User: The target is protein YfcF from Pseudomonadota: MNQPVITLWSDANFFSPYVMSVYVALAEKGLTFTLKTVDLDGGEHLKPQWQGYDLTRRVPVLEIDGFALSESSAIDEYLEDRFAPPEWERIYPHDLQKRARARQIQAWLRSDLVPIRVERSTDVVFAEVKKPALSAEGRESAQKTD
The starting minibinder is: SLEKILRVVRELGEEIAEKYAKGEIKDYESALKHMREFLKKNGKKFSDLGVESLLKLALNFHIAFQYIKKYQ

Predicted structure:
Amino acid sequence: MNQPVITLWSDANFFSPYVMSVYVALAEKGLTFTLKTVDLDGGEHLKPQWQGYDLTRRVPVLEIDGFALSESSAIDEYLEDRFAPPEWERIYPHDLQKRARARQIQAWLRSDLVPIRVERSTDVVFAEVKKPALSAEGRESAQKTD
Amino acid sequence: SLEKILRVVRELGEEIAEKYAKGEIKDYESALKHMREFLKKNGKKFSDLGVESLLKLALNFHIAFQYIKKYQ
Repeated sequence: MNQPVITLWSDANFFSPYVMSVYVALAEKGLTFTLKTVDLDGGEHLKPQWQGYDLTRRVPVLEIDGFALSESSAIDEYLEDRFAPPEWERIYPHDLQKRARARQIQAWLRSDLVPIRVERSTDVVFAEVKKPALSAEGRESAQKTD
Repeated sequence: SLEKILRVVRELGEEIAEKYAKGEIKDYESALKHMREFLKKNGKKFSDLGVESLLKLALNFHIAFQYIKKYQ
């Protein structure tokens, strides 16, 4: 009965992998929350009344106990610490090294994903790419020659 | 093993992307239901790799796969 009032701010298209991350984290922990949408195409996230919720003016935004937090990885870490296992379902590995691996992947792919998304518009990400060939064959050959 | 979980995550990324393209997934609730089913069939949980890392990796594999397929 001591669950706080939780709001997750989302894109209106339900297509953001970063919002999906927080959605899954909340659902896996069995936390009740309200999903609210912001019209990113219409610029609703840029209006003064919305800008007061986070530092980044981006979704996802978690709103809990008057605290607003953006960045999906930061939100997931906060949820894991606040609603900790074993009382709540785990969303990070328990094993220290596996948990470190999870954070490594988050940091690695954040860097890779950000350049890809910036360089390639939404259409480019899913339709066409112009990059040096990094085929599995080429990468495998380079590793073996070492 | 990490290699086994990475293979499962790659296949998950492909399946979820396909369902989005076909309109079989249109919100986070239905996406989660499909992901839970897929992971369970493969003896995996989100926490085996971490929720965010698993989802980011699935997306990254999907993008890389589309790149390779386009330029083969």

Reply: Every structure and outcome here is a prediction, and none comes from measurement.

User: What do Arg10His and Lys70Arg do to the binder?

Reply: The modelled interface improves, and this variant becomes the reference, the design on which further replacements are made and judged. Neither position 10 in helix 1 nor position 70 in helix 3 holds a lasting contact with the target, before or after. The binder shifts and its Leu59 meets target Met20, but the replaced residues offer no direct explanation.

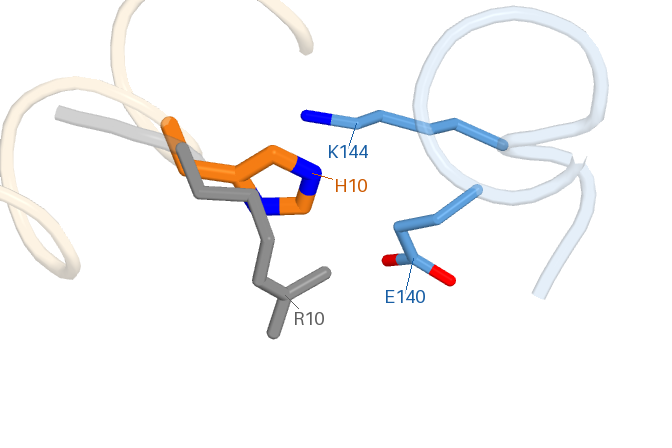
Arg10His is shown with the old side chain in gray, the new one in orange, and target Glu140 and Lys144 in blue. In every panel, a dashed line is a polar contact in that particular model; a bond that most other predictions lack is treated as absent in the text.

User: What about Glu29Met with Phe61Leu?

Reply: Predicted binding is much weaker, and the binder can no longer be placed reliably. In the reference, Glu29 in helix 2 only grazes target Tyr23, and Phe61 in helix 3 has no regular partner on the target, so the contacts leave this loss unexplained.

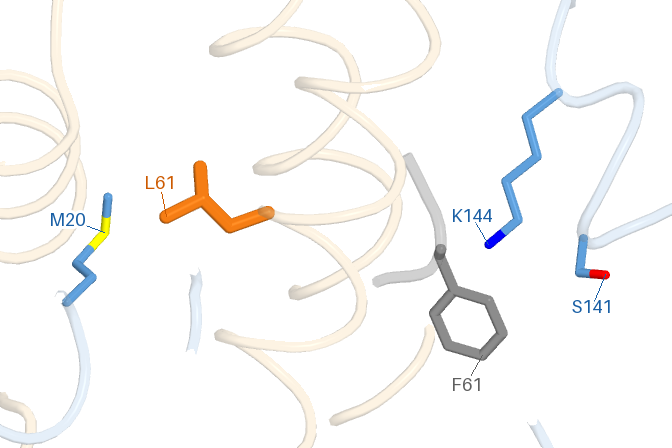
Phe61Leu is overlaid on the reference pose, with target Met20, Ser141 and Lys144.

User: How do Lys56Val, Leu57Tyr and Tyr67Leu in helix 3 fare?

Reply: The variant is about level by the score, so the reference stays. Val56 keeps the lysine's packing against target Tyr18 and Leu109 while removing a positive charge near target Arg110, which now forms a salt bridge with binder Glu52. Tyr57 retains target Leu109 but loses Ile105, and position 67 remains off the interface. Gains and losses may cancel.

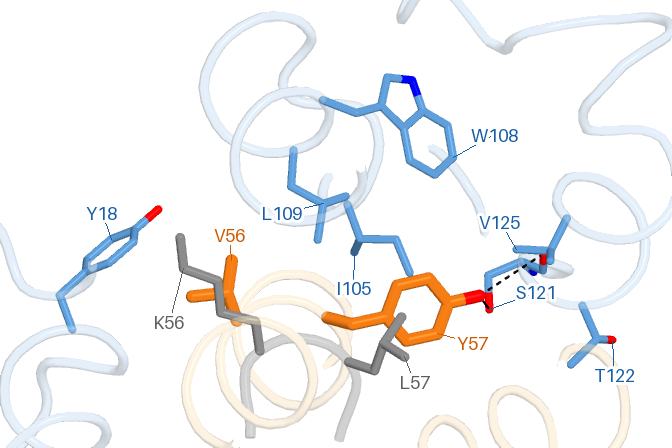
Leu57Tyr and Lys56Val appear with target residues including Tyr18, Ile105 and Leu109.

User: And Asp48Lys with Leu55Tyr?

Reply: The modelled interface deteriorates sharply, leaving no dependable binding arrangement. Leu55 in helix 3 ordinarily rests against target Met20, Ser21 and Val24, where tyrosine may be too bulky. Loop residue Asp48 only brushes target Pro93, but reversing its charge could also contribute.

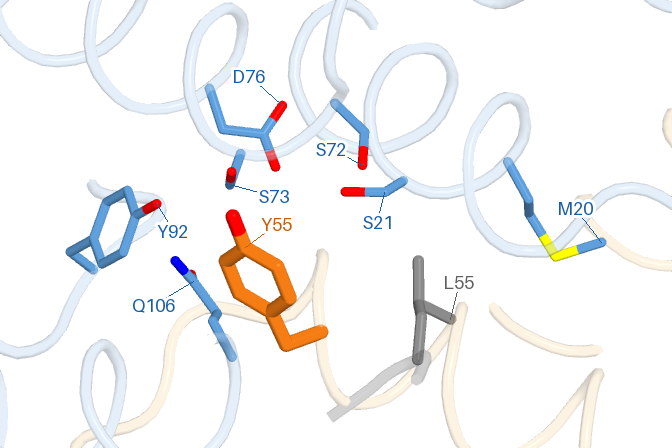
Leu55Tyr is laid onto the reference pose among target residues including Met20, Ser21 and Ser72.

User: What happens with Glu52Asn and Ser53Val?

Reply: Predicted binding is essentially unchanged, and neither is kept. In helix 3, Asn52 preserves the glutamate's hydrogen bonds to target Ser21 and Ser72 without placing a negative charge beside Asp76. Val53 trades a hydrogen bond to the backbone of target Ala102 for packing against Ala102 and Gln106. Binder Leu49 and Leu57 lose touch with target Ile105, perhaps offsetting any benefit.

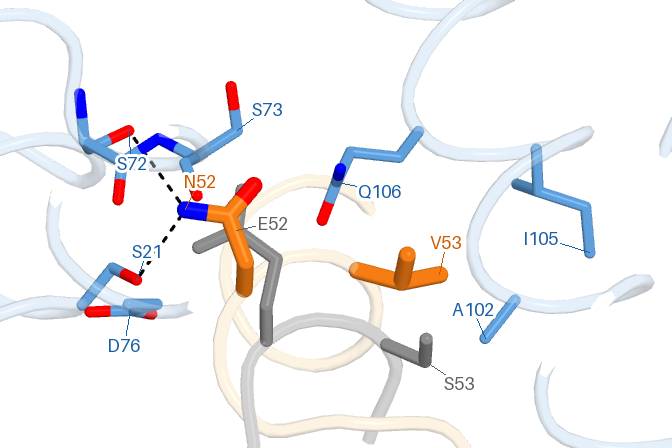
Glu52Asn and Ser53Val are drawn with target residues including Ser21, Ser72, Asp76 and Ala102.

User: What follows from His10Arg and Phe61Tyr?

Reply: This variant is far inferior by the score. The restored Arg10 stays off the interface, while Tyr61, unlike the phenylalanine, hydrogen-bonds to target Ser72 and lies against Gln106 and Leu109. These contacts belong to a different binding arrangement, so they do not simply add to the existing ones.

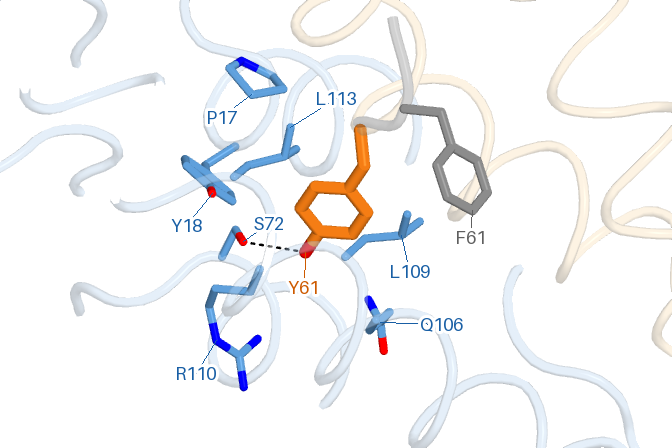
Phe61Tyr is shown with the old binder laid onto the new pose, near target Ser72, Gln106 and Leu109.

User: How about Ser53Ala with Lys56Leu?

Reply: Predicted binding is stronger, making this the new reference. Ala53 gives up the serine's hydrogen bond and nestles against target Ala102 and Ile105. Leu56 keeps target Tyr18 and Leu109, adds Gln106, and removes the like charge near Arg110, which pairs with binder Glu52. Nonpolar side chains plausibly suit this largely hydrophobic patch, though neither replacement can be credited alone.

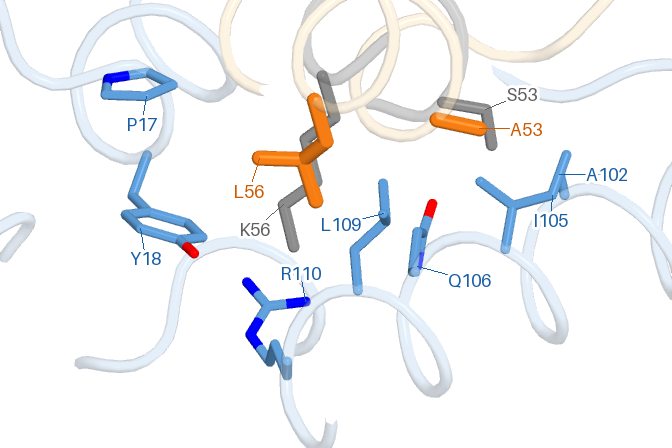
Lys56Leu and Ser53Ala appear with target residues including Tyr18, Ala102, Leu109 and Arg110.

User: What do Tyr20Ile, Leu55Ile and Leu56Lys do together?

Reply: The modelled interface is about as good as before, and the reference stands. Ile20 in helix 1 loses the tyrosine's hydrogen bond to the target Phe14 backbone but touches Phe14 and Phe15. Ile55 exchanges target Val24 for Pro17. Lys56 brings back the charge near target Arg110, suggesting that this repulsion is either modest or compensated here.

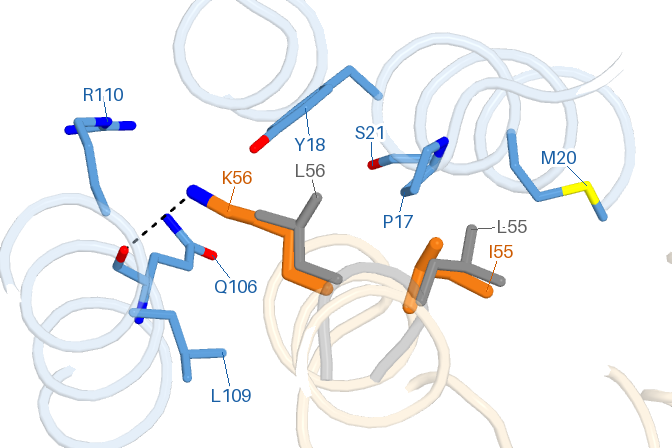
Leu56Lys and Leu55Ile are drawn with target residues including Pro17, Met20 and Arg110.

User: And Leu32Glu, Asp48Glu and Ala53Ser?

Reply: They are predicted to diminish binding greatly, and no trustworthy pose emerges. Leu32 in helix 2 normally covers target Tyr23 and Val24, where burying a carboxylate is probably costly. Ser53 is tolerated in earlier designs, which makes it a less likely cause, but the longer acid at loop position 48 may share the blame.

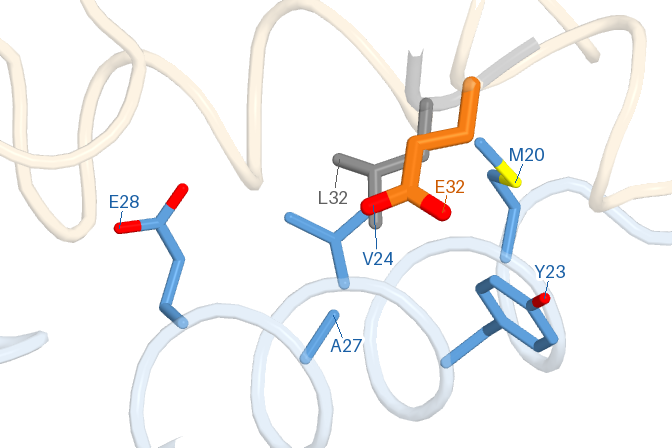
Leu32Glu is shown with target Met20, Tyr23, Val24, Ala27 and Glu28.

User: What is the effect of Leu32Tyr with Leu56Ile?

Reply: Predicted binding hardly moves, so neither is carried forward. Tyr32 keeps target Tyr23 and Val24, reaches Ala27 and hydrogen-bonds to Glu28. Ile56 holds target Tyr18 and Leu109 but loses Gln106. Position 32 appears to have room for a ring, although the extra contacts bring no net gain in this pairing.

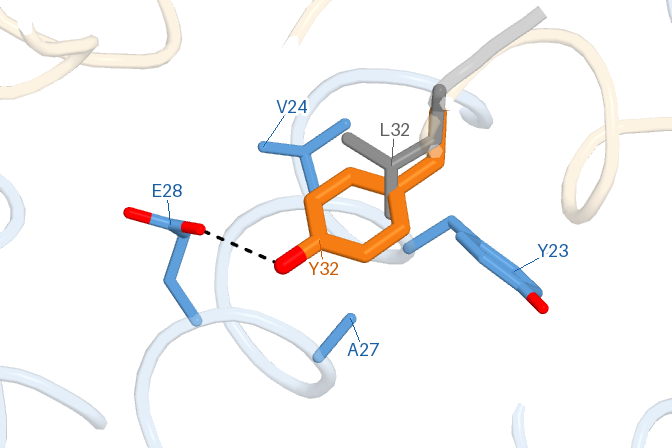
Leu32Tyr appears beside target Tyr23, Val24, Ala27 and Glu28.

User: How do Leu57Ser and Gln72Met fare?

Reply: The modelled interface deteriorates severely. Leu57 lies against target Ile105 and Leu109, whereas Ser57 only skims target Met20 and Val24 in a different pose. The binder's terminal residue 72 has no lasting contact in either form, so losing the hydrophobic side chain at 57 is the likelier cause.

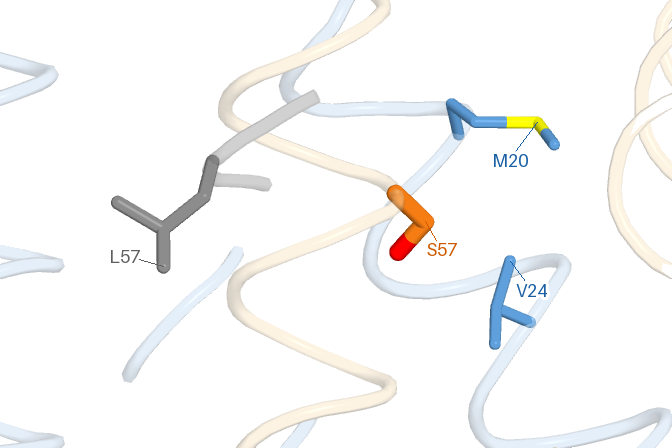
Leu57Ser is shown with the old binder laid onto the new pose, beside target Met20 and Val24.

User: What about Tyr20Met, Tyr28Trp and Phe46Lys?

Reply: Predicted binding is far weaker, with the binder's placement left uncertain. In the reference, Tyr28 in helix 2 sits among target Phe14, Phe15, Val19, Met20 and Tyr23, hydrogen-bonding to Asp11 and the backbone of Phe15 and Ser16. Tryptophan is larger and lacks the hydroxyl, so it probably cannot do the same. Binder Tyr20's hydrogen bond and loop residue Phe46's packing against target Val24 and Glu28 are also at stake, so the causes cannot be separated.

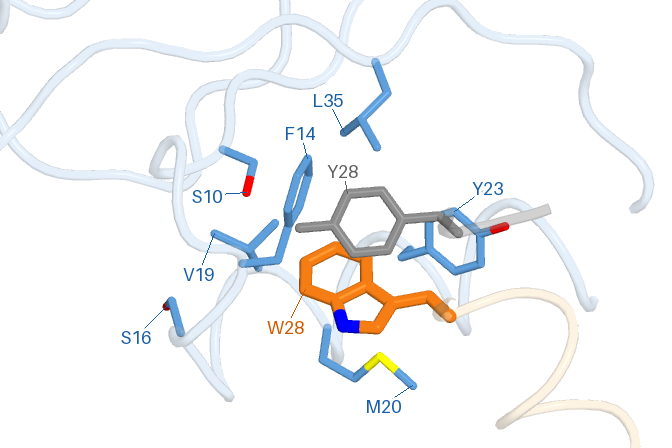
Tyr28Trp is drawn with target residues including Phe14, Ser16, Val19 and Tyr23.

User: And Lys26Arg with Phe46Leu, both in loops?

Reply: By the score, this variant is markedly inferior. Arg26, like the lysine, makes only glancing contact around target Phe14. Leu46 keeps target Glu28 but loses Val24, and binder Val51, Leu55 and Leu59 each shed a contact as the pose shifts. The phenylalanine ring may help seat helix 3.

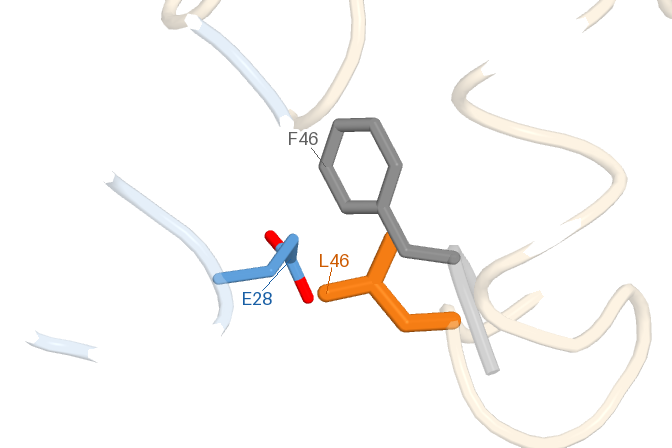
Phe46Leu appears beside target Glu28, with the old binder laid onto the new pose.

User: What happens with Leu55Val, Leu59Tyr and His62Ala?

Reply: These helix 3 replacements are predicted to boost binding, and the variant becomes the reference. Val55 still meets target Met20, Ser21 and Val24, Tyr59 still covers target Pro17 and Met20, and position 62 stays out of contact. As the binder shifts, its Leu2, Val51 and Leu56 gain target Arg101, Ala25 and Pro17 respectively, while its Met35 leaves target Met20. Redistributing bulk along the helix may let it settle better, but no single replacement is isolated.

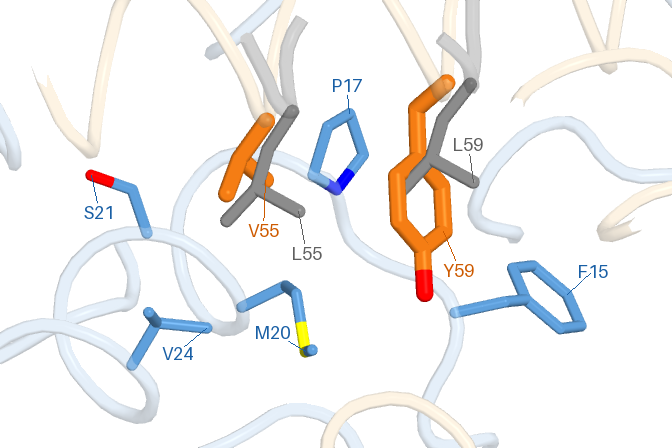
Leu55Val and Leu59Tyr are shown with target Phe15, Pro17, Met20, Ser21 and Val24.

User: How about Phe46Ile, Glu52Gln and Gln66Met?

Reply: The modelled interface deteriorates greatly. Ile46 loses the ring's contacts with target Val24 and Glu28. Gln52 keeps the hydrogen bond to target Ser21 but loses those to Ser72 and Ser73, along with the Arg110 salt bridge. Residue 66 in helix 3 moves from target Leu134 to Phe15. Since neutral Asn52 is tolerated in an earlier variant, lost charge alone may not explain the result.

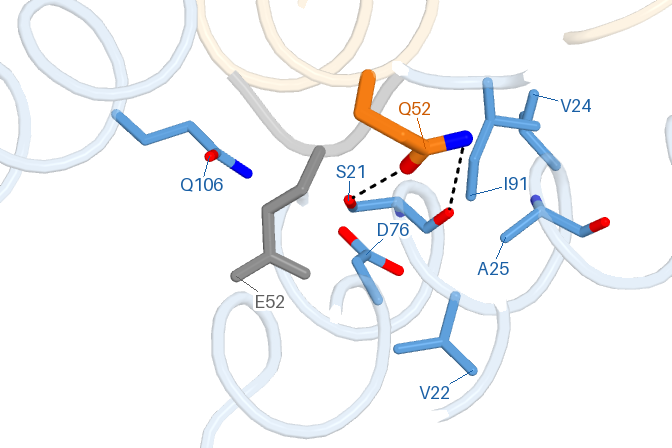
Glu52Gln is drawn with target residues including Ser21, Asp76 and Ile91.

User: What do Phe46Arg and Leu56Phe do?

Reply: They make predicted binding much weaker. Arg46 forms salt bridges with target Glu28 and Glu89 but abandons Val24. Phe56 retains target Leu109 while losing Pro17 and Tyr18. The new charge pairs apparently cannot make up for the nonpolar packing lost at the two sites.

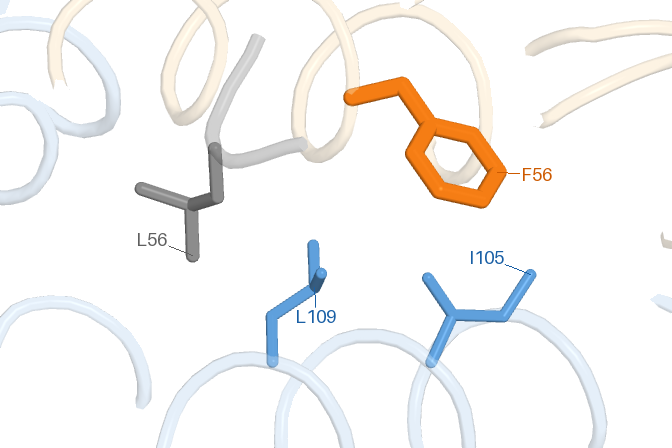
Leu56Phe appears with target Ile105 and Leu109, with the old binder laid onto the new pose.

User: And Ala21Leu with Phe61Ala?

Reply: The variant is roughly equal by the score and is not adopted. Leu21 in helix 1 picks up a faint contact with target Phe126, while Ala61 loses the ring's marginal one with target Glu119. Phe61 thus seems dispensable here, so the earlier losses with leucine and tyrosine are hard to blame on a need for phenylalanine.

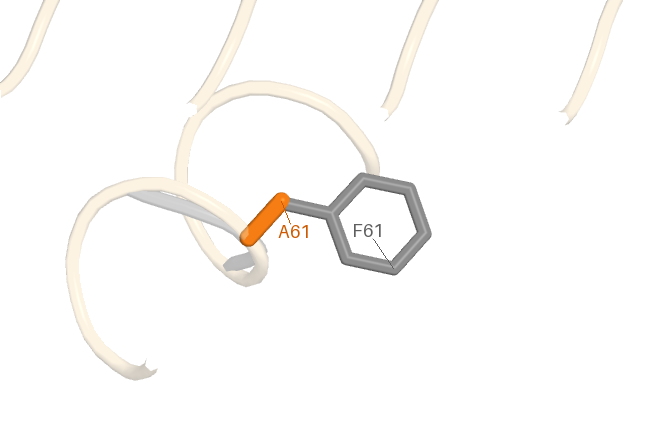
Phe61Ala is shown with the old binder laid onto the new pose and no target residue near enough to draw.

User: What is the effect of Asp48Asn and Ile68Met?

Reply: The pair is predicted to diminish binding substantially. Residue 48 swaps a light touch on target Pro93 for one on Lys98, and residue 68 in helix 3 has no persistent contact either way. The binder shifts, and its Phe46 loses target Val24 and Glu28. Asp48 might support the loop's shape, though its own target contacts do not explain the loss.

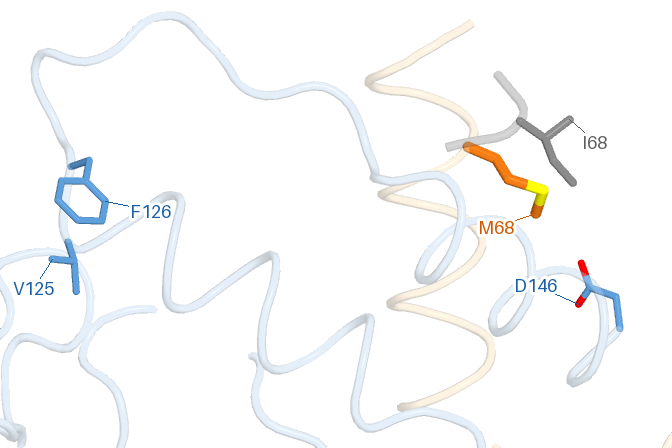
Ile68Met is drawn with target Val125, Phe126 and Asp146.

User: Which design is best overall, and what does this target want from a binder?

Reply: The best carries Arg10His, Ser53Ala, Leu55Val, Lys56Leu, Leu59Tyr, His62Ala and Lys70Arg. It is far superior to the start by the score, and its interface is predicted with confidence.

Its sequence is: SLEKILRVVHELGEEIAEKYAKGEIKDYESALKHMREFLKKNGKKFSDLGVEALVLLAYNFAIAFQYIKRYQ

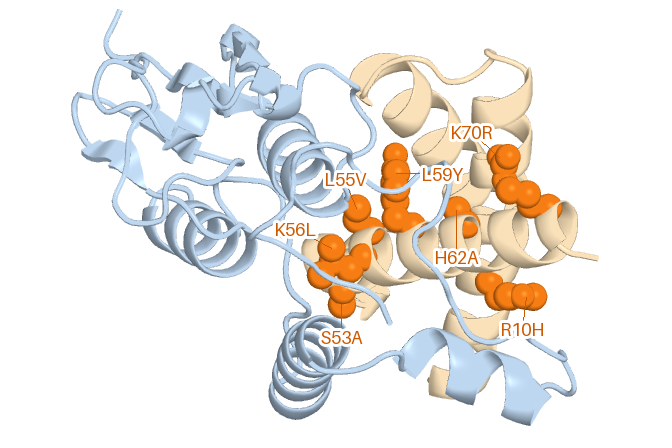
The whole final complex shows the target in pale blue and the binder in pale orange, with side chains that differ from the start as orange spheres.

The predictions favor hydrophobic packing anchored by a few polar contacts, though every preference is inferred from combined replacements. Binder Tyr28 supplies a ring and hydrogen bonds around target Asp11 and Phe15. Binder Glu52 engages target Ser21, Ser72 and Arg110, with asparagine a tolerated alternative, and binder Val51 pairs its backbone with that of target Ile91.

Around target Val24, the predictions favor phenylalanine at binder position 46, leucine or tyrosine at 32, and an aliphatic residue at 55, with Val55 and Tyr59 together in the best design. Along target Ala102, Ile105 and Leu109, they favor a small residue at 53, an aliphatic one such as leucine at 56, and a sizeable hydrophobic one at 57.

They disfavor variants with aromatic rings at 55 or 56, glutamate at 32, glutamine at 52, serine at 57 or tryptophan at 28. Every variant that replaces Phe46 or Asp48 has much weaker predicted binding, so the predictions favor keeping both loop residues.